Biochemist: What surface does this minibinder cover on the Elizabethkingia GLPGLI family protein?

Target: MKYLFSLSFFFAFVFCYAQQSKFDNNASFKPFDYNAENLDTSQQNIYYQLSFVSNPEKLNSKLQTVCILELGKMKTKFLDFNRIKSDSLVKKFSFEKEISGKEMNNLLAYHSKWRNVLIKDNKTKSIIFQDHAAKIFQYEEILPELKWNLEKENKTILGYACNKATTEYRGRKYIAWYTTDIPISSGPYVFEGLPGLILEISDTKDHFNFTAIAMDKIPREIYLNNEKHILKVTREQFRKVQKNYHNNPGFFLNGGAYNPDGTEIKTDPKYSKPYNPIELE

Starting binder: DEEEELEEELESLMDFAIERILRYAETSGDKESNLSLAQFFVNKIQKKFPGASEKKKRLFPDELKRLLYLVSNGDELSESDFIEEEEE

The predicted pose of the binder on its target:
Amino acid sequence: MKYLFSLSFFFAFVFCYAQQSKFDNNASFKPFDYNAENLDTSQQNIYYQLSFVSNPEKLNSKLQTVCILELGKMKTKFLDFNRIKSDSLVKKFSFEKEISGKEMNNLLAYHSKWRNVLIKDNKTKSIIFQDHAAKIFQYEEILPELKWNLEKENKTILGYACNKATTEYRGRKYIAWYTTDIPISSGPYVFEGLPGLILEISDTKDHFNFTAIAMDKIPREIYLNNEKHILKVTREQFRKVQKNYHNNPGFFLNGGAYNPDGTEIKTDPKYSKPYNPIELE
Amino acid sequence: DEEEELEEELESLMDFAIERILRYAETSGDKESNLSLAQFFVNKIQKKFPGASEKKKRLFPDELKRLLYLVSNGDELSESDFIEEEEE
């Protein structure tokens, strides 16, 4: 009689040396599915360092990544730059018969830490969001108008003179620094509506900080992934799913996961994930 | 503090890997291939975070086992698939 070790799946792999040997040296994988629609091409890109708290009980343990704001004629996109790199690999893989272990390891090297992707229609202000709770979900909304309090303080960011503004959005208060020298009413994530480009924005509790670090005019596709694994929902449905995922990562969209015999997999507190969404409402 | 940073980095990479495995499984349809990818990512992640706590390292396989059961249409992700060696 064989039993799965109660210790872990990791433990079984470590002691099953023949399996590990198979997976380390001669691994070969089928390609991922890839499909995307090109919606626009960027005319300018702004790169933001994002520093953020994923665990609200560990405020000093922040994640760091680089995000890109892609400004096109008709569309604006904001995402983790590693998502562009990993999507590029997955697209490349989709033209190959098999994927080596070395190539698959490169996919892990481009892991995106900021999982929210948004595409804004510059005229209608409709935003398509894609975000993560085990799987990828898509929802849409019209961006609520931000109300900014303009202030007189200044500082220099990337050699630009910046002015201060403040706002409140979905449960968080923000301080933004924008420059009128770049007269584009845009910024990272959903933030826009100032008479210039936002070069820095952070919430007043220091959970999220976006700071511009570079700009270029390299044309980049503004694409929307539309593979069948992407689940379309409402914003409110996504908020519930993401909260439930963090409370019990074994849940799928339909409210639970089941054992082979049809019984529901029980919630176990040691499976909880920290939860600190940028939108609290 | 360094342990907390490693745990947040590990958690982020685990979430990414789980999403990749689930995506792969939806197009592969092959239990052996899905398990092979899962085992490959587990091994790479463990090697990347040797200082992370053993408690955090264990959470990934339990969540992954449950998720792989779902993508294999409920087929046989029993504990016996992951050989226990502490013999009676």

Structural biologist: A broad stretch of loops, helices and strands. Binder helix 1 runs from target K58 past H111 to F32, helix 2 covers target F29 and M104, and helix 3 meets target Y271. All structures and binding effects here are computed, not measured.

Biochemist: How does the E11Q, F16Q, D30A, F41V mutant bind compared with the start?

Structural biologist: Far more weakly, by prediction, with no reliable pose. Binder F16 and F41 both covered target L108, so losing hydrophobic bulk may be responsible, though E11's salt bridge to target K273 also goes.

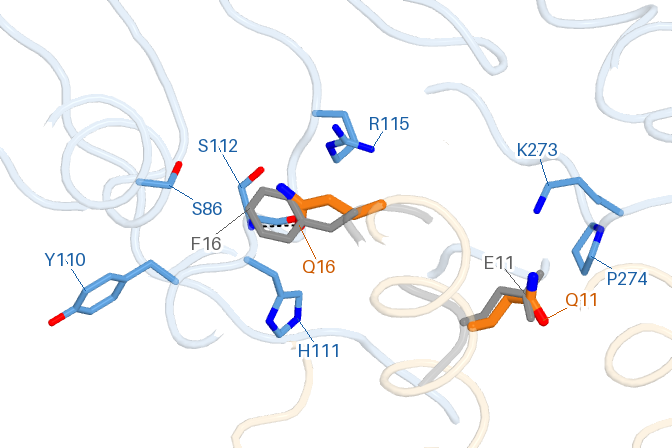
F16Q and E11Q near target H111 and K273, with old side chains gray, new ones orange and target residues blue. Throughout, dashed lines are the polar contacts of just the one model drawn; the text goes by what most predictions agree on, which may be fewer bonds.

Biochemist: With E5Q, P61D, L70N and G74A, would binding suffer?

Structural biologist: No, predicted binding improves, making this the working design. The pose shifts. Where L70 had no lasting contact, N70 hydrogen-bonds to target F252's backbone and touches L253 and N254. Q5 adds a bond to target K62's backbone. Either amide may help.

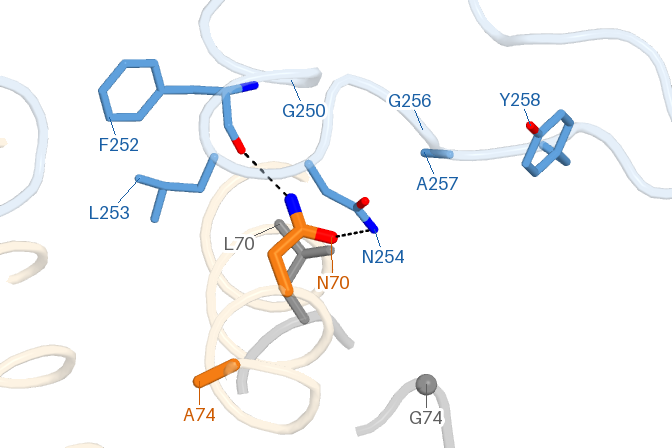
L70N and G74A near target F252, L253 and N254.

Biochemist: How would E4D, L13F, D15I and E86V change the interaction?

Structural biologist: They are predicted to strengthen it, and join the working design. I15 rests against target R115, which D15 only grazed. V86, unlike E86, reaches target V241, F252 and N244. Added nonpolar contact plausibly helps, but no mutation is isolated.

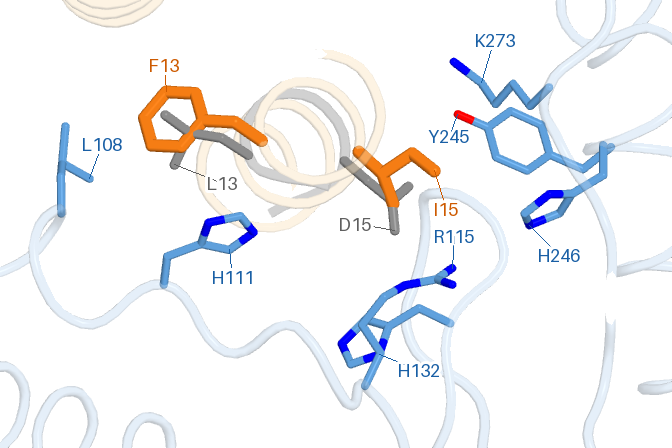
D15I and L13F near target H111, R115 and H132.

Biochemist: How does the E8H, E26Y, D30S, D62M mutant compare?

Structural biologist: Its modelled binding is weaker, so the working design stays. S30 loses D30's salt bridge to target K30, and Y26 loses E26's to target K135. Those lysines may prefer acidic partners.

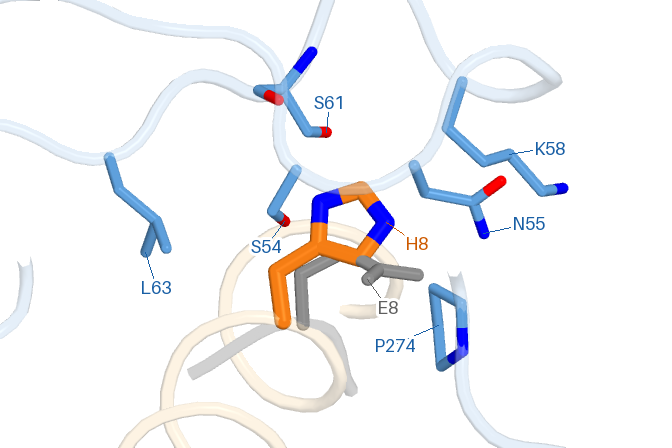
E8H near target N55, K58 and S61.

Biochemist: Would binding suffer with E11F, R20K, K44E and L59N?

Structural biologist: Yes, severely, the prediction says. The pose moves, and R20's hydrogen bond to target S86 gives way to a lysine near target R83, possibly repelling it. E44 lacks K44's bond to target N105, and N59 loosens the contact with target Y271.

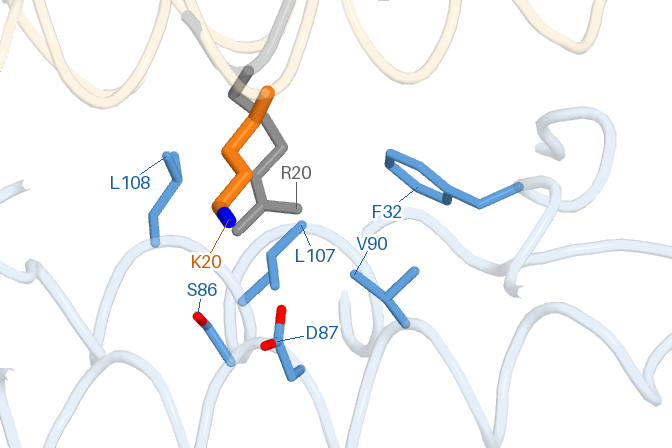
R20K near target F32, S86 and D87.

Biochemist: What would F16Q, E26Q, F40R and E85L do to the interaction?

Structural biologist: Weaken it greatly in the model, leaving no dependable pose. Binder F16 lay against target L108 and H111, and F40 among target F23, F29 and M104. Polar replacements probably suit those surfaces poorly.

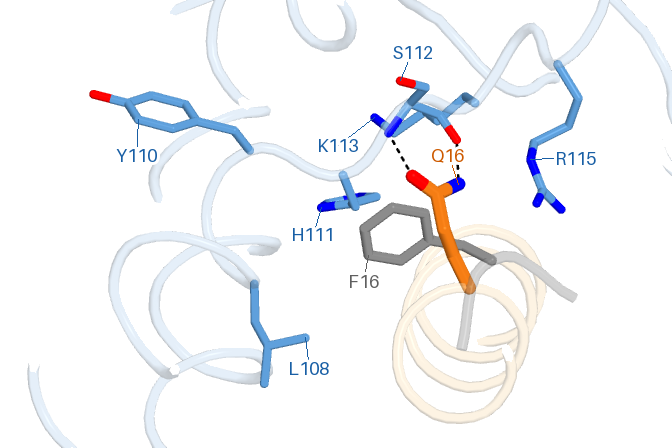
F16Q near target L108, Y110 and H111.

Biochemist: Describe how the Q5L, R20L, L22F, Y24N mutant binds.

Structural biologist: Less tightly than the working design, by prediction. Q5 and Y24 hydrogen-bonded to the target backbone at K62 and K30, respectively. Their replacements don't, which may outweigh the new packing by L20 and F22.

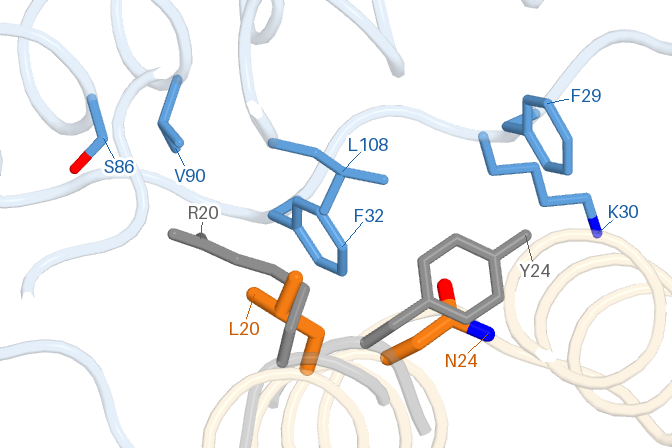
Y24N and R20L near target K30, F32 and S86.

Biochemist: If E26R, L67E, F82I and E85A were made, would binding suffer?

Structural biologist: Yes, computed binding drops. R26 puts positive charge beside target K135, formerly a salt-bridge partner. I82 gains target V241 but loses L231 and L253, and A85 gives up the hydrogen bonds to target N254. Each could contribute.

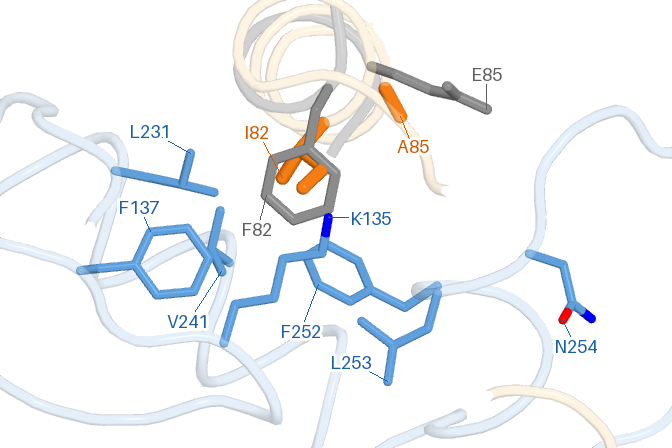
F82I and E85A near target F137, F252 and N254.

Biochemist: How would S28Y, F40T, L59F and R66T alter the interaction?

Structural biologist: They are expected to weaken it sharply. F40 filled the patch around target F23, F29 and M104, whereas T40 makes no stable contact in the shifted pose, probably being too small. T66 also loses R66's bond to target G255's backbone.

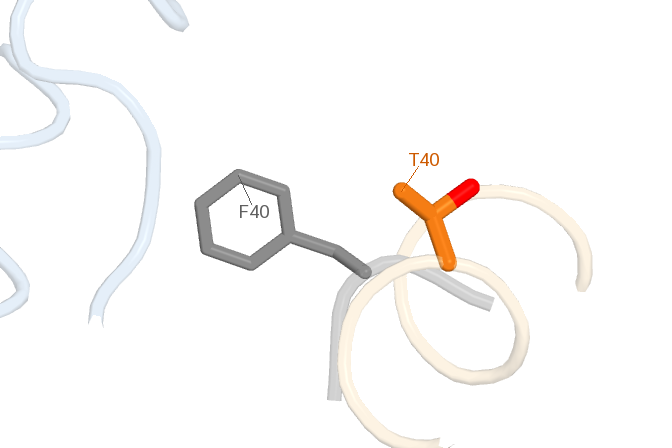
F40T, with the old binder laid onto the new pose and no target residue near enough to draw.

Biochemist: How does the S12D, R20F, E26D, E79S mutant bind?

Structural biologist: About like the working design in the model, so it isn't adopted. D12 adds a salt bridge to target R115, D26 keeps the one to target K135, and F20 trades a hydrogen bond for packing against target F32, M104, L107 and L108. These contacts don't explain why nothing improves.

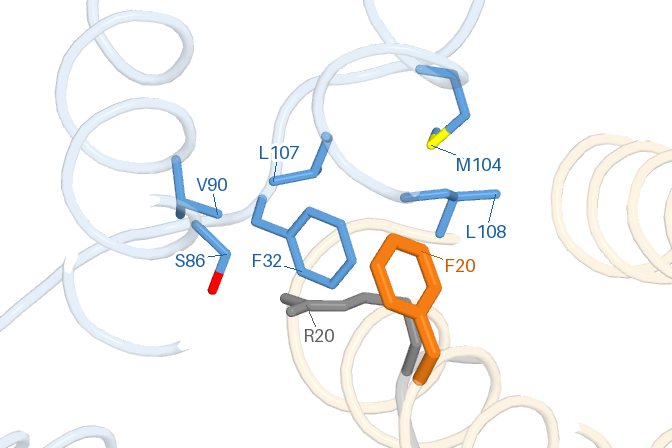
R20F near target F32, M104, L107 and L108.

Biochemist: Would Q5P, E11Q, F40A and L59M hurt binding?

Structural biologist: Yes, predicted binding falls steeply. Of the patch F40 covered, A40 only brushes target L108, and the pose moves, again suggesting that bulk matters there. P5 also loses the bond to target K62 and might disturb helix 1.

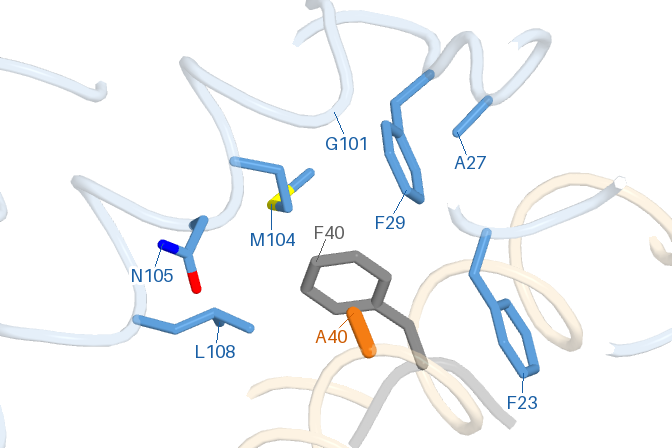
F40A near target F23, F29, M104 and L108.

Biochemist: How would F13Y, L37K, F82I and I83T affect the interaction?

Structural biologist: The model has it much weaker. I82 only skims target K135 and F252, where F82 packed broadly. T83 loses target V233, and K37 loses target M104. Thinning two hydrophobic patches together is a likely cause.

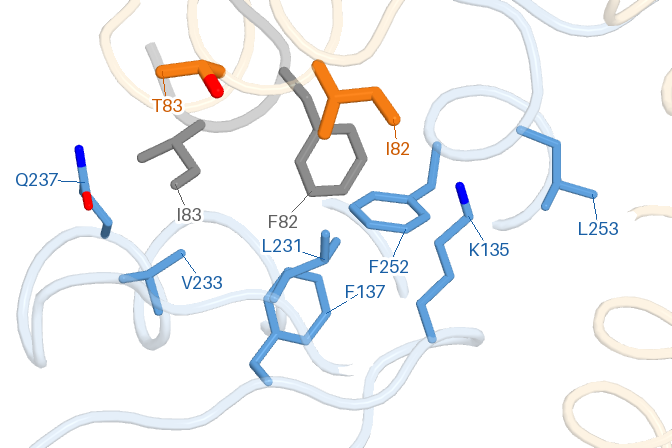
F82I and I83T near target F137, V233 and F252.

Biochemist: Compare the E9D, E19N, E63D, F82Y mutant with the working design.

Structural biologist: It is predicted to bind far more weakly. The three glutamates' salt bridges to target K113, R115 and K273 disappear, while Y82 keeps most of F82's contacts. That suggests the acids' reach and charge matter.

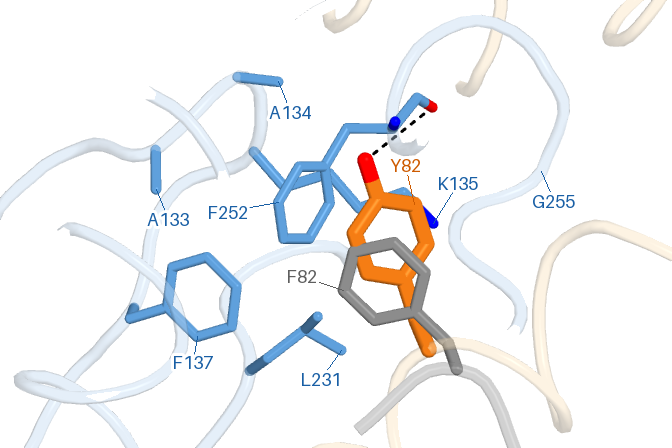
F82Y near target K135, F137 and F252.

Biochemist: With R20L, L22F, R66D and E85I, would binding suffer?

Structural biologist: No, computed binding holds roughly steady, and the working design stays. In a shifted pose, D66 pairs with target K270 instead of bonding to G255, perhaps offsetting E85's lost bonds to target N254. Tolerance of R20L and L22F here points toward Q5L or Y24N in their earlier combination.

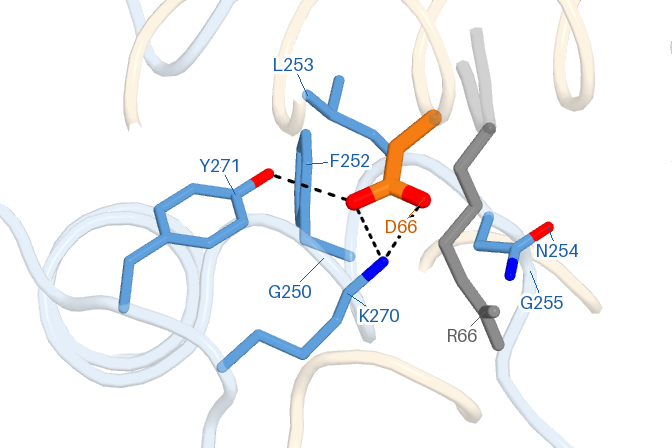
R66D near target G255, K270 and Y271.

Biochemist: How would S12N, E19W, Y24F and S28F change the interaction?

Structural biologist: Greatly weaken it, by prediction, with no trustworthy pose. E19 paired with target R115, while Y24 and S28 bonded to the target backbone at K30, P31 and D33. The aromatic replacements probably forfeit these polar links and may crowd the site.

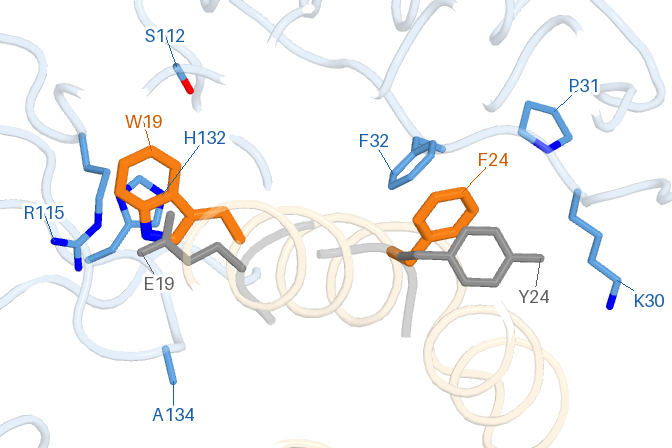
E19W and Y24F, laid onto the earlier design's pose, near target K30, R115 and H132.

Biochemist: How does the L22F, Q39E, F41L, E79L mutant bind?

Structural biologist: Its expected binding is about the same, so it isn't kept. F22 extends L22's contact with target A134 to K135 and L253, while L79 loses target L231. L41 still covers target L108, so a ring seems unnecessary there.

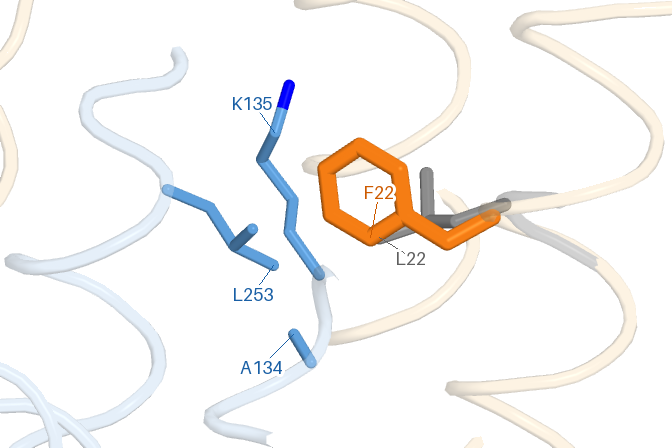
L22F near target A134, K135 and L253.

Biochemist: Would binding suffer with R20I, D30E, N70I and F82L?

Structural biologist: No, modelled binding stays about level, and the working design remains. Although the pose shifts, E30 retains the salt bridge to target K30. L82 covers less than F82 but keeps target F137 and gains V241 and N254, which may compensate.

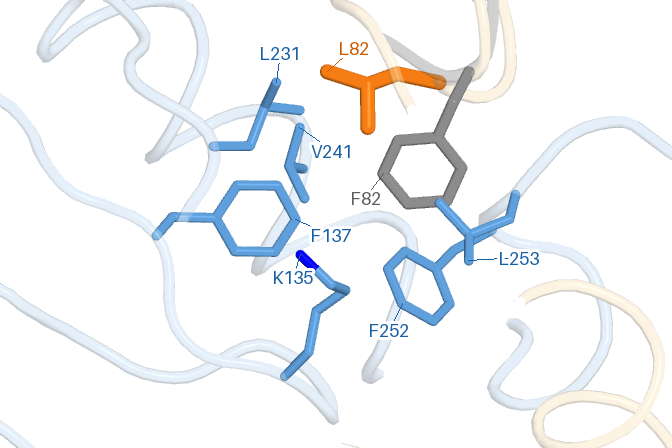
F82L near target F137, V241 and F252.

Biochemist: Which design comes out best overall?

Structural biologist: The one carrying E5Q, P61D, L70N and G74A plus E4D, L13F, D15I and E86V. It is predicted to bind far better than the start, with a confidently modelled interface.

Final binder: DEEDQLEEELESFMIFAIERILRYAETSGDKESNLSLAQFFVNKIQKKFPGASEKKKRLFDDELKRLLYNVSNADELSESDFIEEVEE

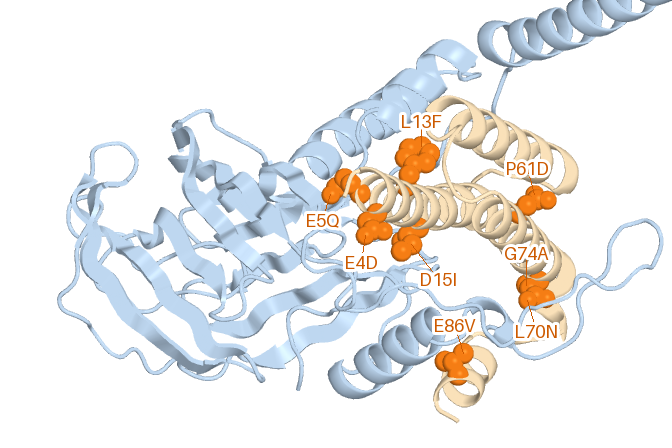
The final complex, with the target pale blue, the binder pale orange and side chains that differ from the start as orange spheres.

Biochemist: What does this target want from a binder?

Structural biologist: The predictions favor hydrophobic anchors among polar contacts, though grouped mutations make each assignment an inference. They favor binder F40 against target F23, F29 and M104, F16 against target L108 and H111, and F82, or perhaps leucine, against target F137, with nonpolar I83 and V86 alongside.

Around these, they favor glutamates at binder 9, 19 and 63 for target K113, R115 and K273, either acid at binder 26 and 30 for target K135 and K30, and hydrogen bonds from binder Q5, Y24 and S28 to the target backbone. Binder positions 20 and 22 accept various hydrophobic side chains.

They disfavor small or charged residues at binder 40, glutamine at 16, isoleucine at 82, shortening or neutralizing those three glutamates, and positive charge facing target K135.